# A nanobody against a Buttiauxella DUF3828 protein

The target is a DUF3828 domain-containing protein from Buttiauxella, possibly just one domain of it. Its site pairs a helical face with neighboring strands and loops.

Target sequence: MNIAKEKVQEFHVKYNEKEFDVIYDAILSKEFKESMNRDNGIPFMSNVYDIFGGYQNSELKKTNVITGFIGGEKIELFYYSNYKKYTVNELFVLKKENDSYKIIKVEYSNTQVRSGK

Starting nanobody: QVQLQESGGGLVQSGGSLRLSCAASRNISEILYMGWYRQAPGNQRELVASILDDGRTKYVDSVKGRFTISRDIAENTVYLQMNSLNPEDTAVYYCKGFLFEGDILSPYWGKGTQVTVSS

Predicted starting complex, target first:
């Protein structure tokens, strides 16, 4: 659990440094890369930065640990996250790959909460 | 599902102009980000110009002063006016849109249009 949360923190740090190639190559899983190749994945993160601005802080709202018979456990982390220009719900899905957790899914969803008021 | 259709590519001599169009199947006022990207053979796809829903624009340095991104809500289209073209501008140009679809932030790409600048 703590290692998965630390990986998400690493993601947000590298996002703010605009190190999107580092995120893609070192933080995202093979499974993520099969669904979104590098030519799409790096612009995806760059566009999120253009729309949302810099990451500020998050509140972890929900965690799920899904254990399976094959491939080990999957961790879902649901955040309520403040960016400079936008407040969104974030879903990070992580899975163990070799000796570390890697992010297999990042999803941003709209909120109806009046942020900044 | 959002569909994006590029047009206006072609062959032009160095120093010439082209205007690319990107027509959207959704109202472009609902799209948070529209952008033009290009990819030359053997290279990564790179940002050329973008426009946010609030009208802010961004350009890569190599096209500043030569290219202008704009949108026309009535025509539901985003444009890239390309002036003073040179052979290094030769690439496939792609339109990209980014919006919440069913509450989830999702990207959409066009199929691309070829721009070839001869010397």
């Amino acid at each position: 659990m703590n290692i998965a949360k630390e990986k998400v923190q690493e993601f947000h740090v590298k996002y703010n440094e605009k190190e999107f190639d580092v995120i893609y190559d070192a933080i995202l899983s093979k499974e993520f890369k099969e669904s979104m190749n590098r030519d799409n994945g790096i612009p995806f993160m760059s566009n999120v930065y253009d729309i949302f601005g810099g990451y500020q802080n998050s509140e972890l709202k929900k965690t799920n640990v899904i254990t399976g018979f094959i491939g080990g456990e999957k961790i879902e982390l649901f955040y309520y996250s403040n960016y400079k220009k936008y407040t969104v719900n974030e879903l990070f899905v992580l899975k163990k790959e070799n000796d570390s957790y890697k992010i297999i899914k990042v999803e941003y969803s709209n909120t109806q909460v009046r942020s900044g008021k | 599902q959002v569909q994006l259709q590029e047009s206006g590519g072609g062959l032009v001599q160095s120093g010439g102009s082209l205007r690319l169009s990107c027509a959207a199947s959704r109202n472009i006022s609902e799209i948070l980000y529209m952008g033009w990207y290009r990819q030359a053979p053997g290279n990564q796809r790179e940002l050329v110009a973008s426009i946010l829903d609030d009208g802010r624009t961004k350009y890569v340095d190599s096209v500043k002063g030569r290219f202008t991104i704009s949108r026309d809500i009535a025509e539901n289209t985003v444009y890239l006016q390309m002036n003073s073209l040179n052979p290094e501008d030769t690439a496939v140009y792609y339109c990209k849109g980014f919006l919440f679809e069913g509450d989830i932030l999702s990207p959409y790409w066009g199929k691309g249009t070829q721009v070839t600048v001869s010397s």

Numbering is sequential along each chain, with no antibody scheme. Every structure and outcome here comes from computational prediction, and none is measured. Each step mutates the incumbent, the best design so far, and is compared with it.

At the start, the binder's CDR1 and CDR2 face the target's helical N47, D50 and I51. CDR3 spans that helix and runs alongside target residues E107 to N110.

## The CDR loops across helix and strand

With F100A, is binding to the target tightened or loosened?

Result: Greatly loosened, the prediction says. In CDR3, F100 rests against the target's S109 and N110. With alanine there, no reliable pose emerges, suggesting that the interface depends on the ring's bulk. The starting design stays.

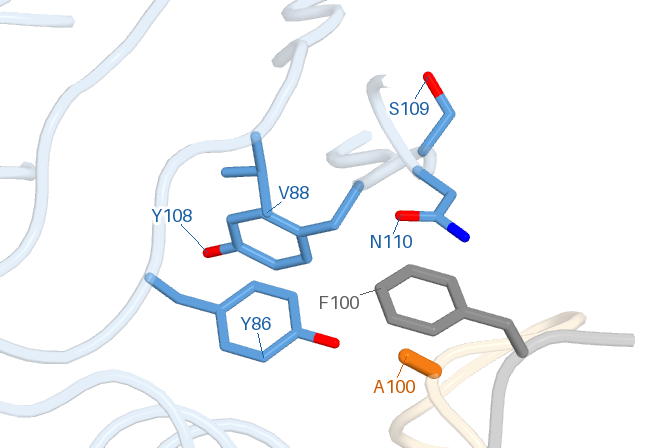
F100A laid onto the earlier pose near target Y86, S109 and N110, with the old side chain gray, the new one orange and target residues blue. Here and below, any dashes link polar atoms that lie close in one sampled model; the text counts only contacts that most of the models share.

Is the Y33W+R56G+F100W variant predicted to be the better binder?

Result: Yes, predicted better, and it becomes the incumbent. In CDR1, W33 keeps tyrosine's packing on target N47 and I51 but hydrogen-bonds to D50 instead of N47. In CDR2, G56 removes a positive charge near target K85. W100 extends its reach to target F52 and Y86, and binder L52 gains contact with I51. Broader packing and less repulsion are both plausible, but no mutation can take sole credit.

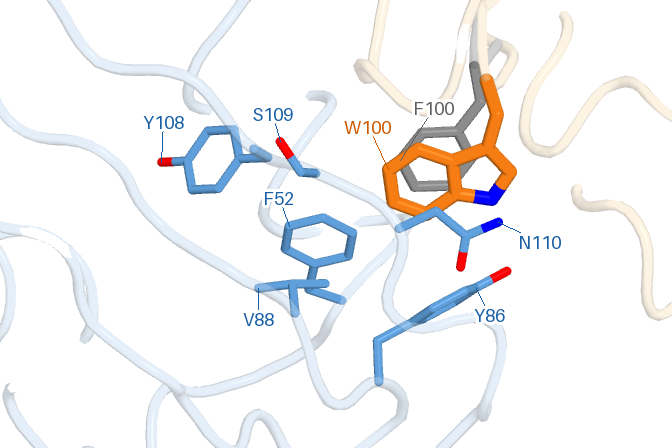
F100W with target F52, Y86, V88, S109 and N110.

Does F98W cost us anything in binding?

Result: No cost; predicted binding holds. In CDR3, F98 lies on target F44, N47 and I51. Tryptophan adds V48 and a hydrogen bond to N47. Elsewhere, binder Y37 gains target P43, while binder L32 and P107 lose Y86 and F44. The changes may cancel, and F98 stays.

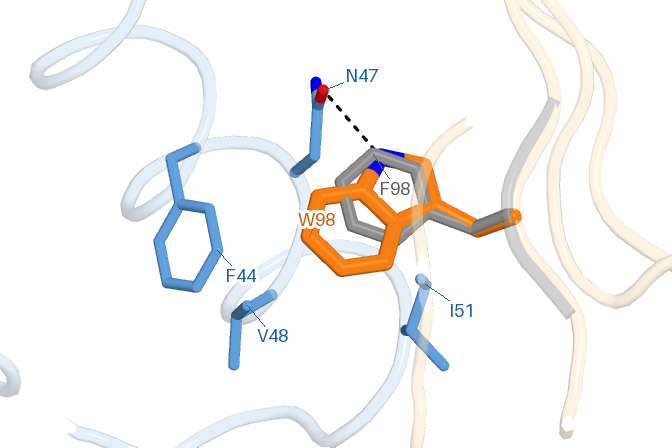
F98W with target F44, N47, V48 and I51.

With D103Y, is binding tightened or loosened?

Result: Sharply loosened, in the model. This CDR3 position keeps its backbone hydrogen bond to target N110, while its packing shifts from N110 to S109. That small shift hardly explains the loss, though the loop may favor a short or charged side chain.

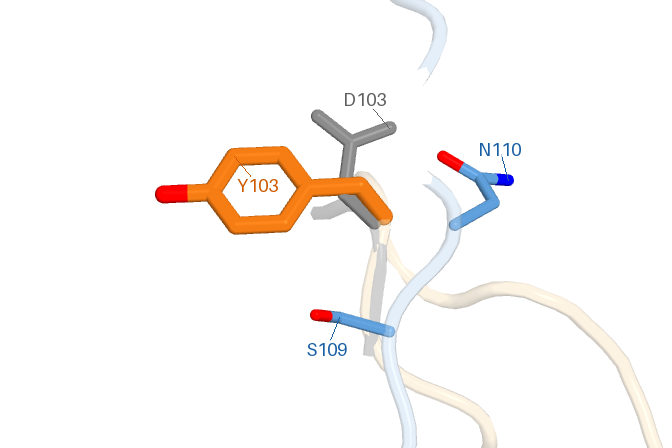
D103Y with target S109 and N110.

Is W33F predicted to give the better binder?

Result: No, predicted comparable, so W33 stays. Phenylalanine still covers target N47 and I51 but cannot hydrogen-bond to D50. Binder L32 and L52 lose contacts, while framework residues gain target D39 and P43. The hydrogen bond seems dispensable, at least with that compensation.

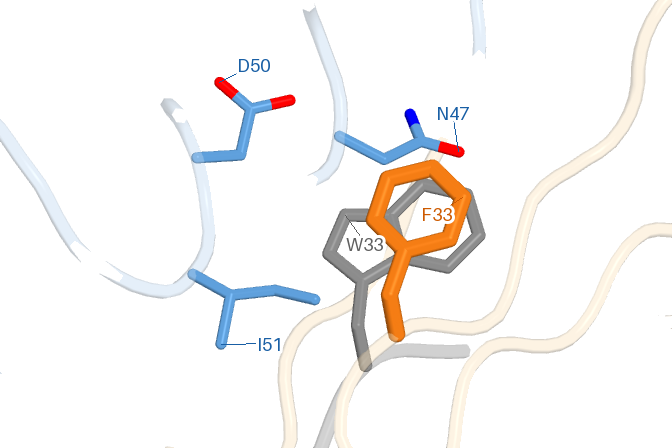
W33F with target N47, D50 and I51.

Does D53T+L105I+P107S cost us binding?

Result: Yes, a great deal of predicted binding is lost, and the pose becomes uncertain. In the incumbent, CDR2's D53 only grazes target Y86. In CDR3, L105 sits against target F52 and Y108, sharing a backbone hydrogen bond with Y108, and P107 rests on F44. Disturbing these hydrophobic contacts is a plausible cause, though the mutations are not separated.

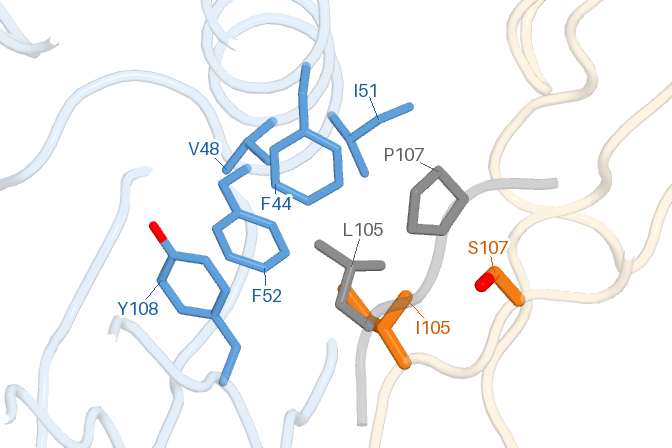
L105I and P107S with target F44, F52 and Y108.

With I104Y, is binding tightened or loosened?

Result: Much looser, by the look of the prediction. CDR3's I104 leans on target E107, and tyrosine keeps that contact while adding S109. The contacts leave the loss unexplained, but touching more of the target evidently guarantees nothing.

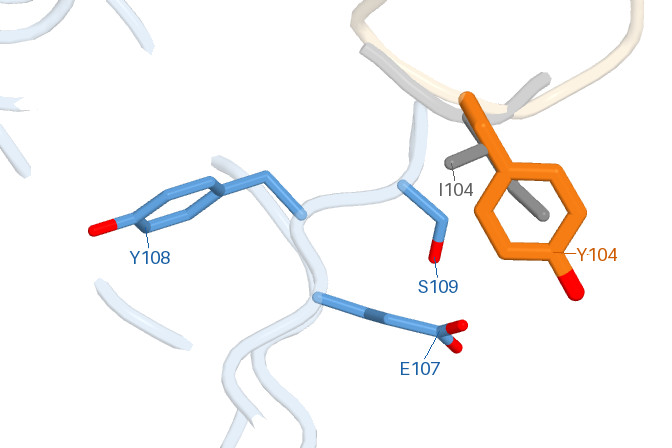
I104Y with target E107, Y108 and S109.

## CDR1, CDR2 and their CDR3 neighbors

Is the W33N variant predicted to bind better?

Result: No, predicted worse. Asparagine keeps target I51 but gives up the N47 packing and the D50 hydrogen bond. As with W33F, binder L32 and L52 lose contacts and the framework gains some. Since phenylalanine is tolerated, the missing aromatic surface is the likelier problem.

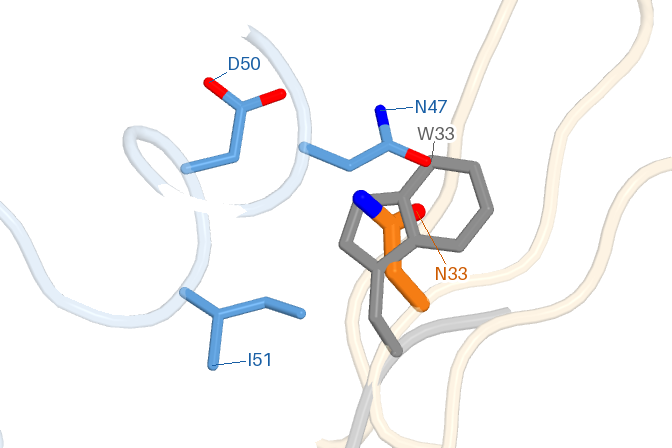
W33N with target N47, D50 and I51.

Does L52W cost us anything?

Result: Yes, the predicted loss is large. CDR2's L52 nestles against target I51, and tryptophan leaves no dependable pose. The bigger side chain probably lacks room beside the helix.

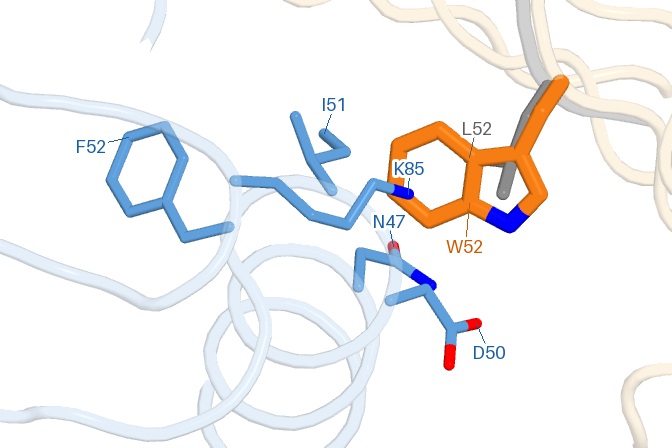
L52W laid onto the earlier pose, with target N47, D50, I51 and K85.

With D53L, is binding tightened or loosened?

Result: Seemingly neither, as modelled. Aspartate just brushes target Y86, and leucine makes no lasting contact, although binder W33 and Y37 gain packing on target D50 and P43. The position appears peripheral, and D53 stays.

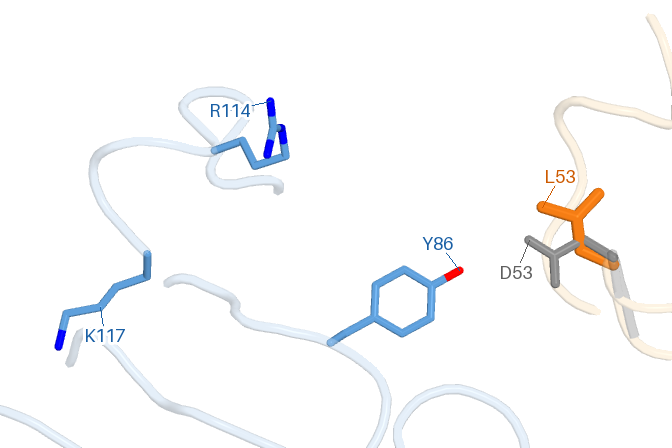
D53L with target Y86, R114 and K117.

Is L52A+D53P+I104L predicted to give the better binder?

Result: No, predicted far worse. A52 loses target I51 and scarcely reaches D50. P53 picks up I51, L104 keeps target E107, and binder L32 loses Y86. Lost leucine packing, a proline-constrained CDR2 or altered branching in CDR3 could each contribute.

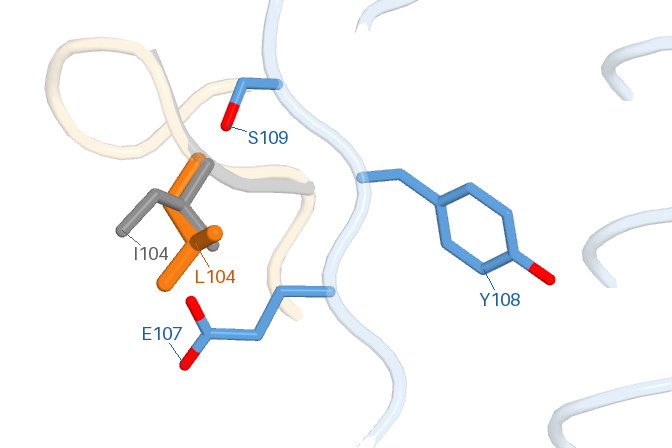
I104L with target E107, Y108 and S109.

Does D53L+I104Y+L105W cost us binding?

Result: Yes, the model shows a heavy loss and no trustworthy pose. Both residues lying along target E107 and Y108 have become large aromatics. D53L is neutral alone and I104Y is already very damaging, so this step says little about L105W itself.

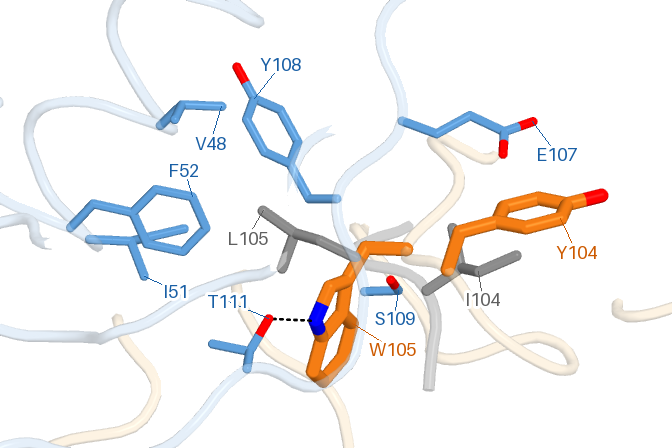
L105W and I104Y with target F52, E107, Y108 and S109.

With M34V, is binding tightened or loosened?

Result: Tightened, the prediction says, and V34 joins the incumbent. Neither side chain at this CDR1 position has a persistent target contact, so any effect is presumably indirect. Valine favors strand conformations and might steady the neighboring W33.

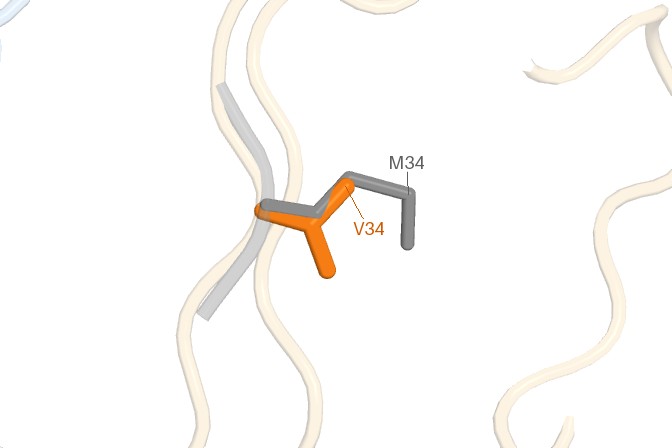
M34V, with no target residue close enough to draw.

## The CDR2 flank and the CDR3 loop

Is the S50R+D53M+L105W variant predicted to be the better binder?

Result: No, predicted much worse, with no convincing pose. CDR2's S50 and D53 only skim target D50 and Y86, whereas L105 fits against F52 and Y108. Arginine could in principle pair with D50, but it or the tryptophan may crowd the interface.

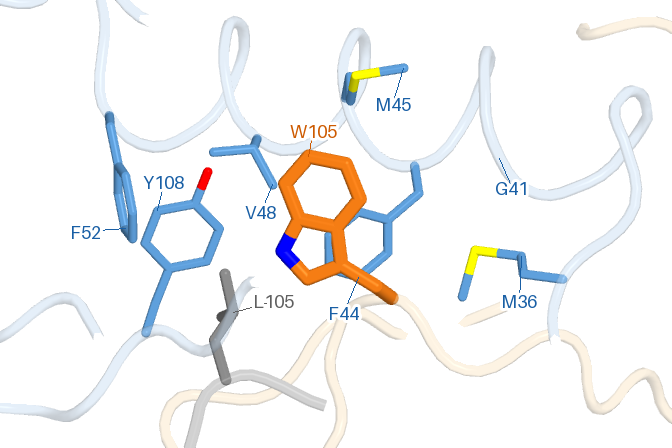
L105W laid onto the earlier pose, with target F44, V48, F52 and Y108.

Does L52H+D103W+I104V cost us anything?

Result: Yes, predicted binding falls steeply and the pose is unresolved. The original residues meet target I51, N110 and E107, respectively. Each position has already suffered from a single mutation, so blame cannot be assigned.

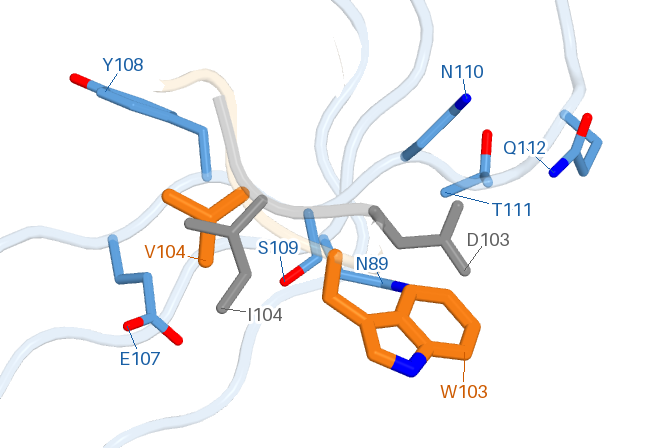
D103W and I104V laid onto the earlier pose, with target E107, S109 and N110.

With F98I, is binding tightened or loosened?

Result: Tightened, by the look of the model, and I98 is carried forward. Isoleucine keeps target F44, N47 and I51, while binder W100 gains V88 and L105 gains F44. The position accepts rings as large as tryptophan, but a smaller hydrophobic residue may let its neighbors settle closer.

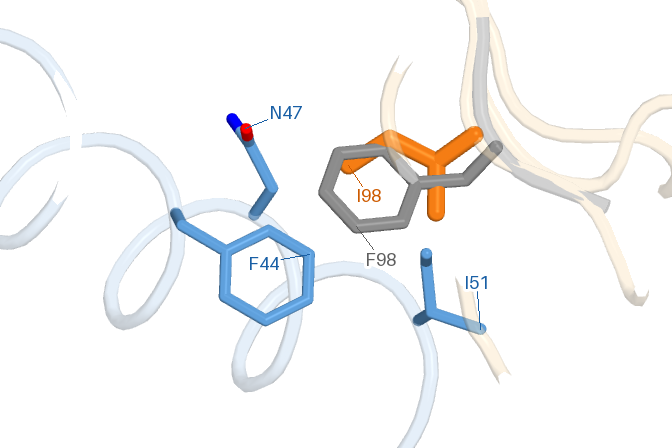
F98I with target F44, N47 and I51.

Is D53N predicted to give the better binder?

Result: No, predicted comparable, so D53 stays. The glancing contact with target Y86 disappears. As with leucine, removing the charge seems to matter little.

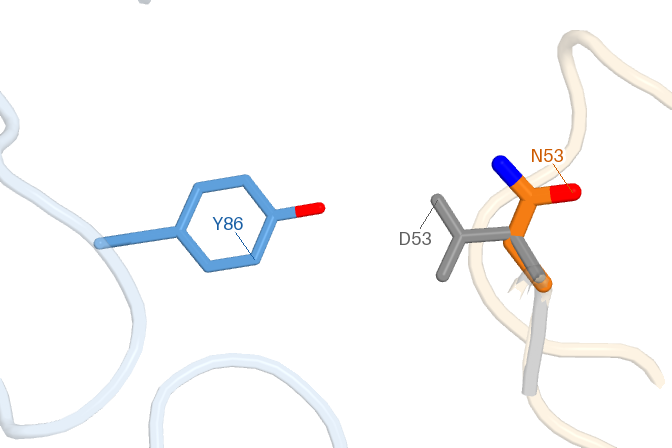
D53N with target Y86.

## The whole interface

The best design carries Y33W+M34V+R56G+F98I+F100W. It is predicted to bind far better than the start, with a confidently modelled interface.

Final nanobody: QVQLQESGGGLVQSGGSLRLSCAASRNISEILWVGWYRQAPGNQRELVASILDDGGTKYVDSVKGRFTISRDIAENTVYLQMNSLNPEDTAVYYCKGILWEGDILSPYWGKGTQVTVSS

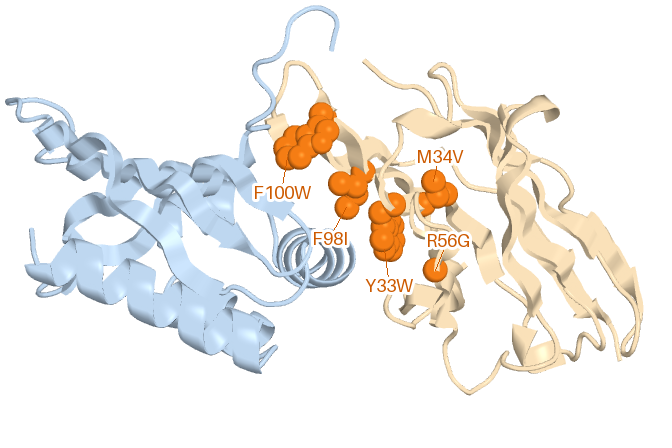
The final complex, with the target pale blue, the binder pale orange and the mutated side chains as orange spheres.

On the target's helix, the predictions favor an aromatic at binder position 33 over N47 and I51, leucine at 52, and compact, hydrophobic isoleucine at 98. Binder Y37 and K96 hydrogen-bond to N47, and K58 forms a salt bridge with D50, though none of these is tested by mutation.

Toward the strands, they favor a large aromatic at binder position 100, where tryptophan reaches target F52, Y86, V88, S109 and N110. They also favor preserving binder D103, I104 and L105, which lie along the target with backbone hydrogen bonds to N110 and Y108. The evidence for L105, and for P107 on target F44, comes only from combined mutations.

Away from direct contact, valine is favored at binder position 34, and 53 tolerates leucine or asparagine. G56 avoids a like charge near target K85, but its effect is never isolated. The predictions argue against alanine at 100, asparagine at 33, and bulky aromatics at 52, 103 or 104.